# Reading a minibinder's interface with NrdR

A phenylalanine projects from a helix of the bacterial transcriptional repressor NrdR, and two helices of an 84-residue minibinder meet over its ring. The binder also has a short third helix and a tail.

Target sequence, possibly one domain of NrdR: MRCPVCNFYDTKVVDSRLLPEGLSIRRRRECEKCQFRFSTLEEIELLDLTVVKRDGTREAYNRGKIEEGLHNALEKRPYTAENFQLLIHAIERDIQKRKKREITTQDIGEIVMNRLKGFDKIAYIRFASVYRAFEDVETFQKELGKLLGRAAAQPSPKRRRGRLKKKIKK

Starting binder: NNMTPKERLKAEVLAVYDELDPLLDKLLPLMEEWIRRMDAGDESPETEREIDRLEVEINEVAKKSLAIQKANREAFIEFFAPLL

The predicted pose of the binder on its target:
Amino acid sequence: MRCPVCNFYDTKVVDSRLLPEGLSIRRRRECEKCQFRFSTLEEIELLDLTVVKRDGTREAYNRGKIEEGLHNALEKRPYTAENFQLLIHAIERDIQKRKKREITTQDIGEIVMNRLKGFDKIAYIRFASVYRAFEDVETFQKELGKLLGRAAAQPSPKRRRGRLKKKIKK
Amino acid sequence: NNMTPKERLKAEVLAVYDELDPLLDKLLPLMEEWIRRMDAGDESPETEREIDRLEVEINEVAKKSLAIQKANREAFIEFFAPLL
């Protein structure tokens, strides 16, 4: 790797550390010519992944589009830059677990929604309304009821608010 | 004035979120409390009434959000879910 200061073509690795998630390697390097020390970060890339959109068009996977969509879903919601990066990494890990060179926007949307649900329930509802193309309030309430019912995760079937309220009152 | 149609759509959507978010922030802990009380056999008609009131308000605000999305479907997808 070239030195960023003097452009000498060879720098040596003087230390390597695996970051806590095990998905990135930080290396310290020293230029063999000018002794400038710098750090590099090795990360896994999804460069060979093709996204098949709902209209059948194909494009290369773009992390920036997921980031942009999540940023907009999280507008005015509290989060740290660190926690946002962890969310992005978790989504990309779930995409990689599919072990396919192609993925549909439907599959990506489901992965994003599953991770967003655990991150911020309100942002989840915002994103789901777009992804699932909610056309009416009844569909919106159904998703809200699923979110709240899952948060209550009880063995008793008869007292879960929302879903049970609608079914009992039939 | 100098706002693009996309910027105006974002402003409309964020205004709806400003109405919706406080209602959802109130509703979620009340539902958790209601479920906890029901599991302990401790009924709370007051909690149920407040939940019902919030759900009515949430439905009215949700209608605004859905109407904006329906009228601006392609721009809204590009803005919130550009991979769709």
């Amino acid at each position: 790797m070239r030195c960023p200061v003097c452009n000498f073509y060879d720098t040596k690795v003087v230390d390597s550390r695996l970051l806590p998630e095990g998905l990135s390697i930080r290396r310290r390097r020293e230029c063999e010519k000018c002794q400038f020390r710098f750090s590099t970060l090795e990360e896994i890339e999804l460069l060979d992944l093709t996204v098949v959109k709902r209209d059948g068009t194909r494009e290369a996977y773009n992390r920036g589009k997921i980031e942009e969509g999540l940023h907009n879903a999280l507008e005015k919601r509290p989060y740290t830059a660190e926690n946002f990066q962890l969310l992005i990494h978790a989504i990309e890990r779930d995409i990689q677990k599919r072990k396919k060179r192609e993925i549909t926007t439907q599959d990506i949307g489901e992965i994003v929604m599953n991770r967003l649900k655990g991150f911020d329930k309100i942002a989840y509802i915002r994103f789901a309304s777009v992804y699932r193309a909610f056309e009416d309030v009844e569909t919106f309430q159904k998703e809200l009821g699923k979110l709240l019912g899952r948060a209550a995760a009880q063995p008793s079937p008869k007292r879960r608010r929302g879903r049970l309220k609608k079914k009992i009152k039939k | 004035n100098n706002m693009t149609p996309k910027e105006r759509l974002k402003a409309e959507v964020l205004a709806v979120y400003d109405e919706l978010d406080p209602l959802l922030d109130k509703l979620l802990p009340l539902m958790e409390e209601w479920i906890r009380r029901m599991d302990a056999g401790d009924e709370s008609p007051e909690t149920e009434r407040e939940i019902d009131r919030l759900e009515v308000e949430i439905n009215e605000v949700a209608k605004k959000s859905l109407a904006i999305q329906k009228a601006n479907r392609e721009a809204f997808i590009e803005f919130f879910a550009p991979l769709l």

That phenylalanine is target F140. Each round edits the baseline, the best design so far, and is compared with it. All structures and outcomes here are computed predictions of the interface, not measurements.

## The charged edge and the tail

Problem 1. What happens to predicted binding with E32K and K63E?

Solution. It probably deteriorates. On binder helix 1, E32 loses its salt bridge to target K121, while position 63 on helix 2 still touches target V137. The broken charge pair is the likelier cause.

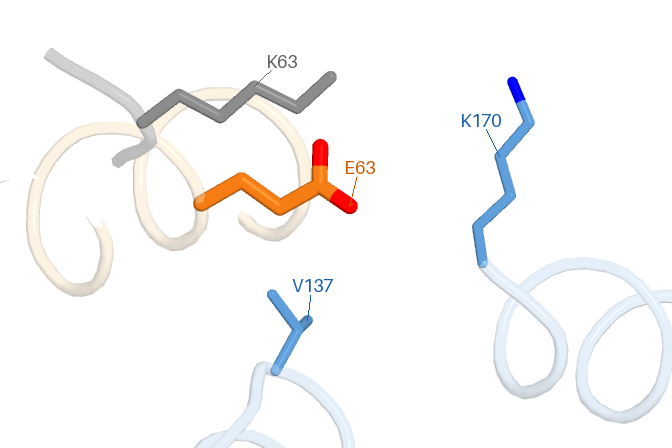
K63E near target V137 and K170, with the old side chain gray, the new one orange and target residues blue. The close-ups each come from a single predicted structure, whose polar contacts are dashed; the discussion ignores those that don't recur across predictions.

Problem 2. Could D21N weaken the modelled interaction?

Solution. Yes, it likely does. Binder D21, on helix 1, forms salt bridges with target R77 and R126. Neutral asparagine keeps only a hydrogen bond to R126, and the binder shifts, suggesting that these arginines need a negative partner.

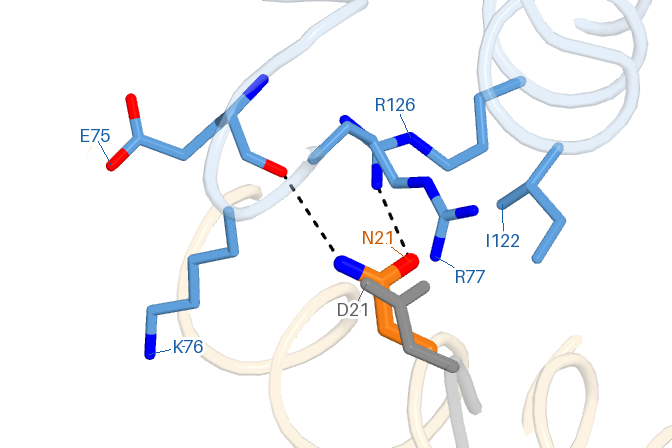
D21N beside target R77 and R126.

Problem 3. Is the L84E variant predicted to bind more strongly?

Solution. No, it appears weaker. The binder's last residue gains a salt bridge to target R54 and a hydrogen bond to target T105, but leaves target Y131. The binder moves, and its Q69 and R73 lose hydrogen bonds. The new polar contacts apparently cannot repay these losses.

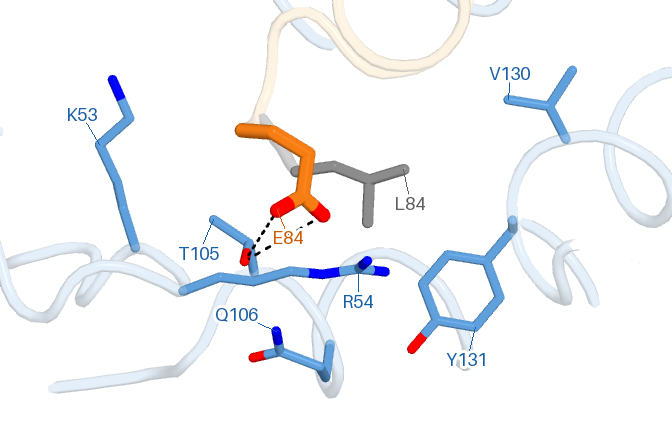
L84E among target R54, T105 and Y131.

Problem 4. What would you expect from E32K alone?

Solution. Expect weaker binding, likely. The salt bridge to target K121 disappears, and the lysine only grazes target L148. This edit suffices to hurt without K63E, plausibly because a positive charge now sits near another.

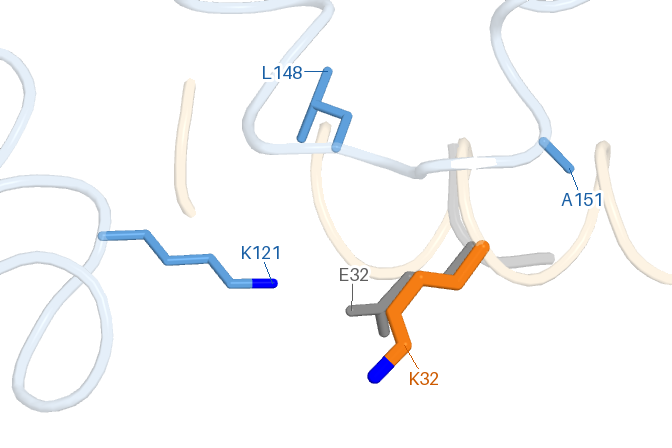
E32K near target K121 and L148.

## Along the helices

Problem 5. What happens to predicted binding with L14Y and F79I?

Solution. It probably improves, and this pair becomes the baseline. On helix 1, Y14 keeps leucine's contact with target E75 and adds hydrogen bonds to target N72, including its backbone. Binder K10 also bonds to N72, while I79 on helix 3 preserves the old contacts there. Tyrosine's hydroxyl is a plausible cause, but neither edit is tried alone.

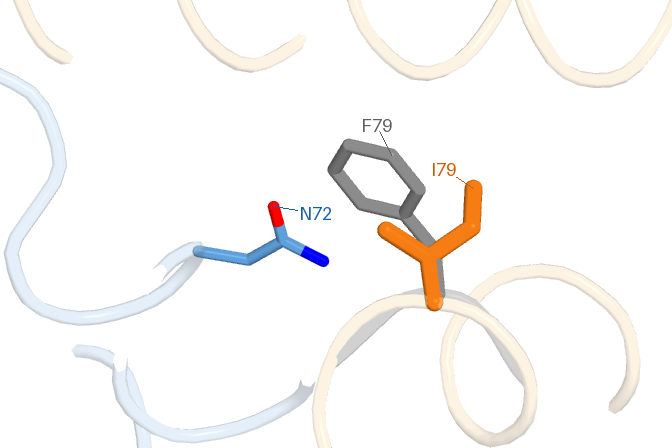
F79I beside target N72.

Problem 6. Could D25Y weaken the modelled interaction?

Solution. Yes, it likely does. On helix 1, a salt bridge to target R77 gives way to a hydrogen bond and ring contact. The binder shifts, losing bonds from K10 and Y14 to target N72. A bulky neutral ring seems a poor substitute for the acid.

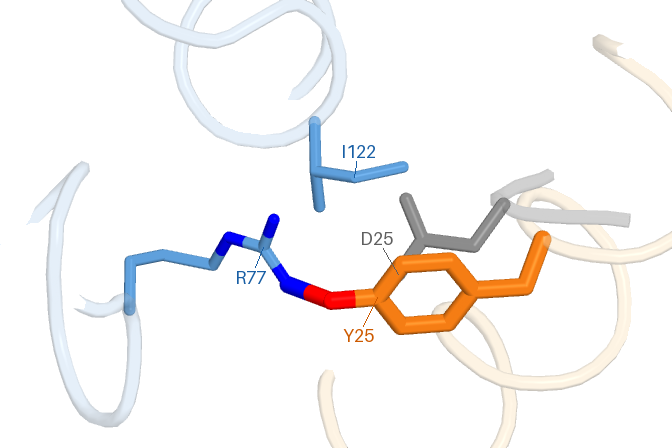
D25Y near target R77 and I122.

Problem 7. Is the variant with Y14N, L28I, E55S and L66Y predicted to bind more strongly?

Solution. No, it appears weaker. The shorter N14 loses the hydrogen bonds to target N72, and Y66 on helix 2 loses target V137. I28 stays against target K121, and position 55 remains peripheral. The binder also moves, and no single edit can be blamed.

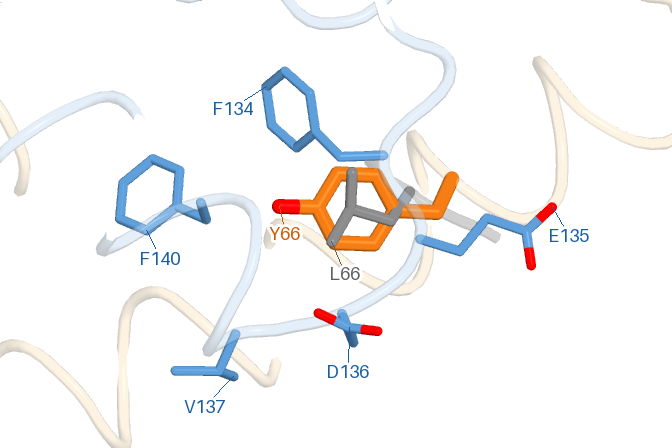
L66Y near target F134, D136 and V137.

Problem 8. What would you expect from R73H?

Solution. Expect weaker binding, likely. On helix 3, R73 touches target A133 and hydrogen-bonds to the backbone of target V130, while histidine holds neither. Arginine's reach seems to outweigh its proximity to the like-charged target R54.

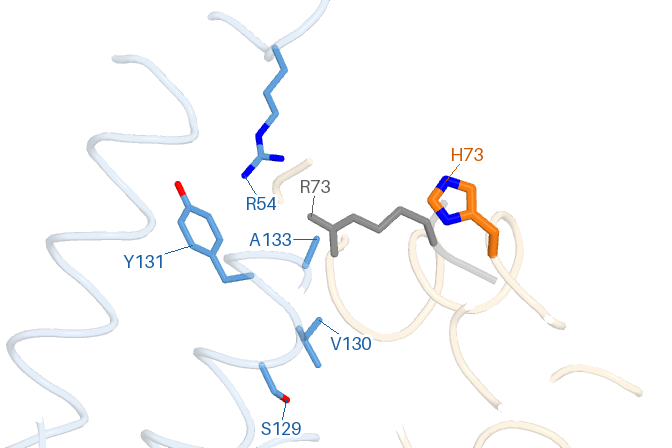
R73H near target R54, V130 and A133.

Problem 9. What happens to predicted binding with L28I alone?

Solution. It probably improves, so I28 joins the baseline. This helix 1 side chain turns from target K121 to target I122 and L148. Isoleucine's branching may suit that hydrophobic patch, a benefit hidden among the edits of round 7.

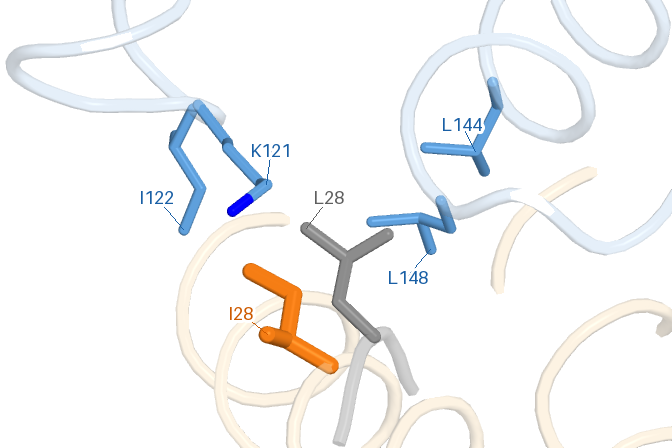
L28I among target K121, I122 and L148.

## Helix faces and tail together

Problem 10. Could L24P, A62V, R73D and P82M weaken the modelled interaction?

Solution. Yes, likely by a large margin. P24 exchanges target L144 for I125, and D73 loses its hold on target A133 and the F134 backbone. V62 adds target V137, and M82 adds target E68, but the binder shifts and its D21 parts from target R77. Proline may distort helix 1, though the edits are not separated.

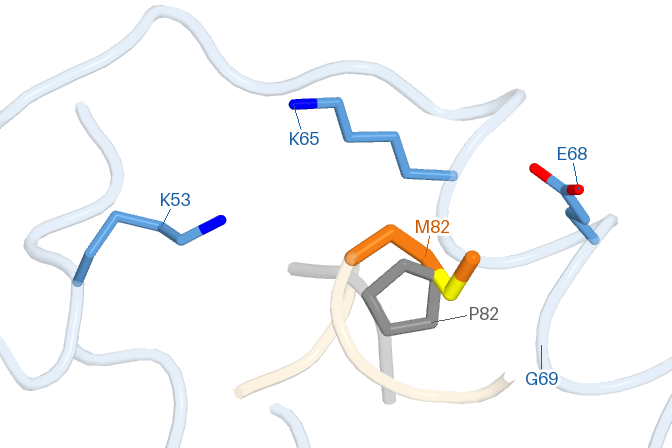
P82M near target K65 and E68.

Problem 11. Is the variant with D21L, L24V, D25M and L83M predicted to bind more strongly?

Solution. No, it appears far weaker. No reliable arrangement emerges, so the new contacts are unknown. The edits remove both acids facing target R77 and alter leucines that touched target I122 and I108. Rounds 2 and 6 make the lost charges reasonable suspects.

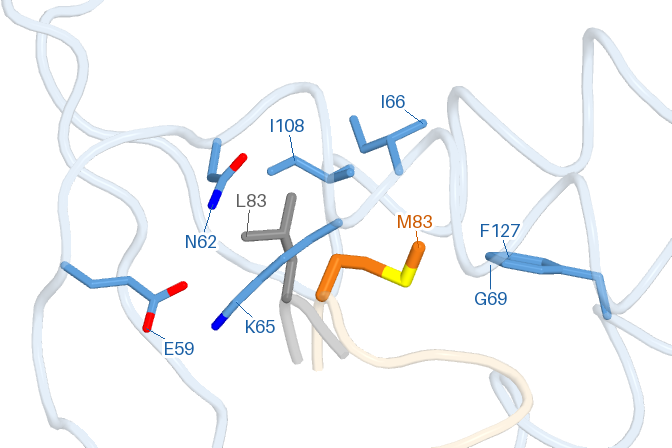
L83M near target K65, I66 and I108.

Problem 12. What would you expect from M31F, E55I, Q69S and L84A?

Solution. Expect much weaker binding, likely. On helix 2, I55 forfeits a salt bridge to target R150, and S69 a hydrogen bond to target S129. A84 only brushes target T105 and Y131, while F31 keeps target L148. The binder moves, perhaps because several anchors weaken together.

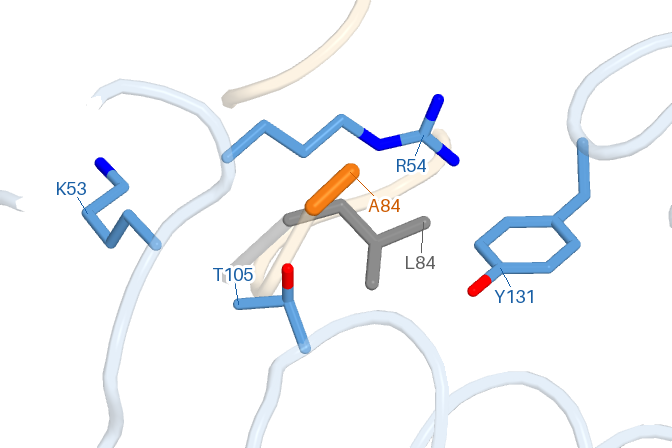
L84A near target T105 and Y131.

Problem 13. What happens to predicted binding with K6E, E48H, K70P and L84S?

Solution. It probably deteriorates sharply. E6 and P70 lose salt bridges to target E68 and E135 respectively, small S84 leaves target Y131, and position 48 stays marginal. The binder settles differently, and proline may also disturb helix 2.

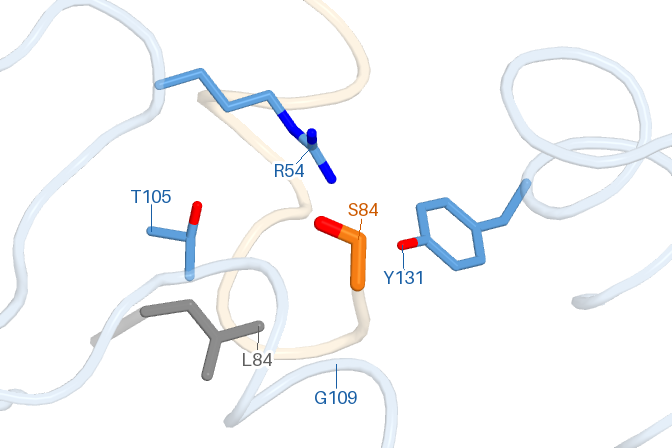
L84S near target T105 and Y131, with the old binder overlaid on the new pose.

## The tail and the end of helix 1

Problem 14. Could L83F weaken the modelled interaction?

Solution. Unlikely; it should strengthen it, and F83 enters the baseline. Leucine touches target K65, I66 and I108. Phenylalanine gives up K65 but also reaches target G109, V112 and F127, and its backbone bonds to target K53. The larger ring seems to fill this hydrophobic pocket more fully.

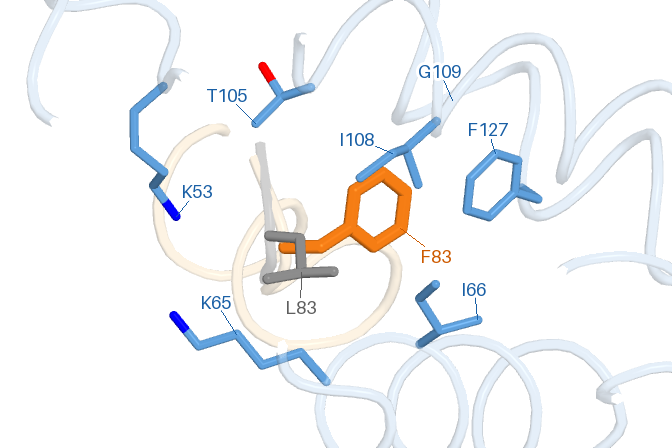
L83F among target I66, I108 and F127.

Problem 15. Is the variant with M38R and K63R predicted to bind more strongly?

Solution. No, it appears comparable, so the baseline stands. Position 38, late in helix 1, has no lasting target contact either way, and R63 touches target V137 just as lysine does.

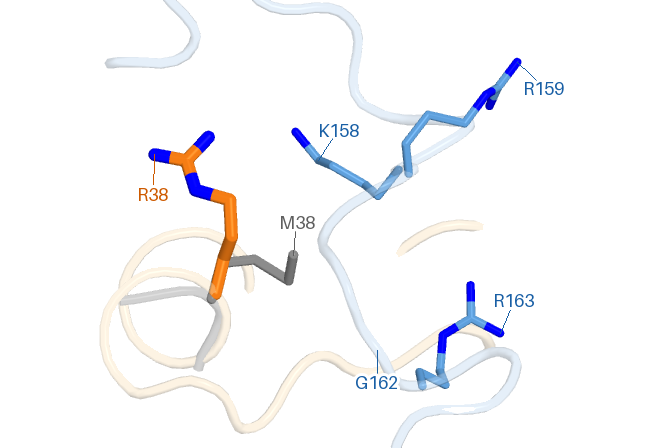
M38R near target R159 and R163.

Problem 16. What would you expect from I35V, N59D, I77M and L84F?

Solution. Expect much weaker binding, likely. V35 loses target G149, and D59 keeps its hydrogen bond to target Q141 but lies less closely against it. M77 stays marginal, and F84 retains target T105 and Y131. Binder K10 and D52 lose salt bridges, but the contacts do not fully explain so large a drop.

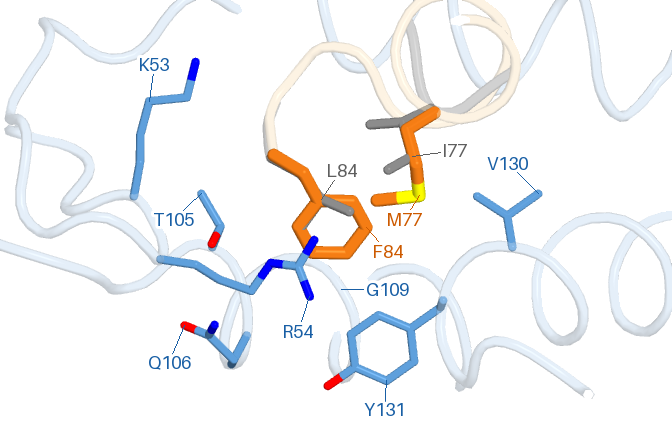
L84F and I77M near target R54, V130 and Y131.

Problem 17. What happens to predicted binding with D25E, M38R, S65L and F76A?

Solution. It probably improves, and all four edits are kept. The longer E25 preserves the salt bridge to target R77 and reaches target I122. R38 now hydrogen-bonds to the backbone of target A153, which it does not in round 15. L65 grazes target S129, and A76 largely releases target V130. The credit cannot be divided.

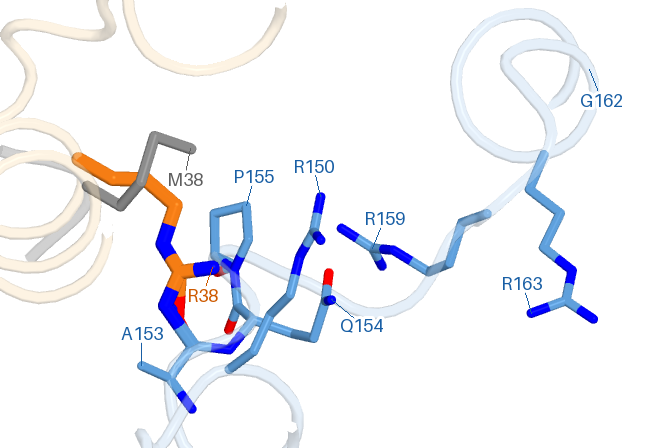
M38R near target R150 and A153.

## What NrdR wants from a binder

The best design overall carries L14Y, D25E, L28I, M38R, S65L, F76A, F79I and L83F. It is predicted to bind far better than the start, with a confidently modelled interface.

Final binder: NNMTPKERLKAEVYAVYDELDPLLEKLIPLMEEWIRRRDAGDESPETEREIDRLEVEINEVAKKLLAIQKANREAAIEIFAPFL

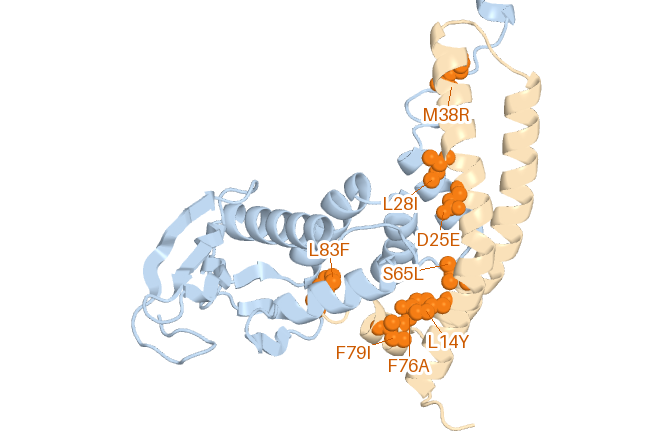
The final complex, with the target pale blue, the binder pale orange and side chains changed from the start as orange spheres.

The predictions favor acids at binder positions 21, 25 and 32, facing target R77, R126 and K121. Between them, they favor hydrophobic L24 and I28 against target I122, L144 and L148. In the tail, they favor phenylalanine at 83 for the pocket around target I108 and F127, and leucine at 84 beside target Y131. Long R73 is preferred near target A133. Y14 at target N72 is also favored, though it is never tried alone.

The predictions argue against neutralizing or reversing those acids, shortening R73, or placing glutamate at 84. Prolines within helices and small residues at 84 also look unpromising, though that evidence comes only from combined edits.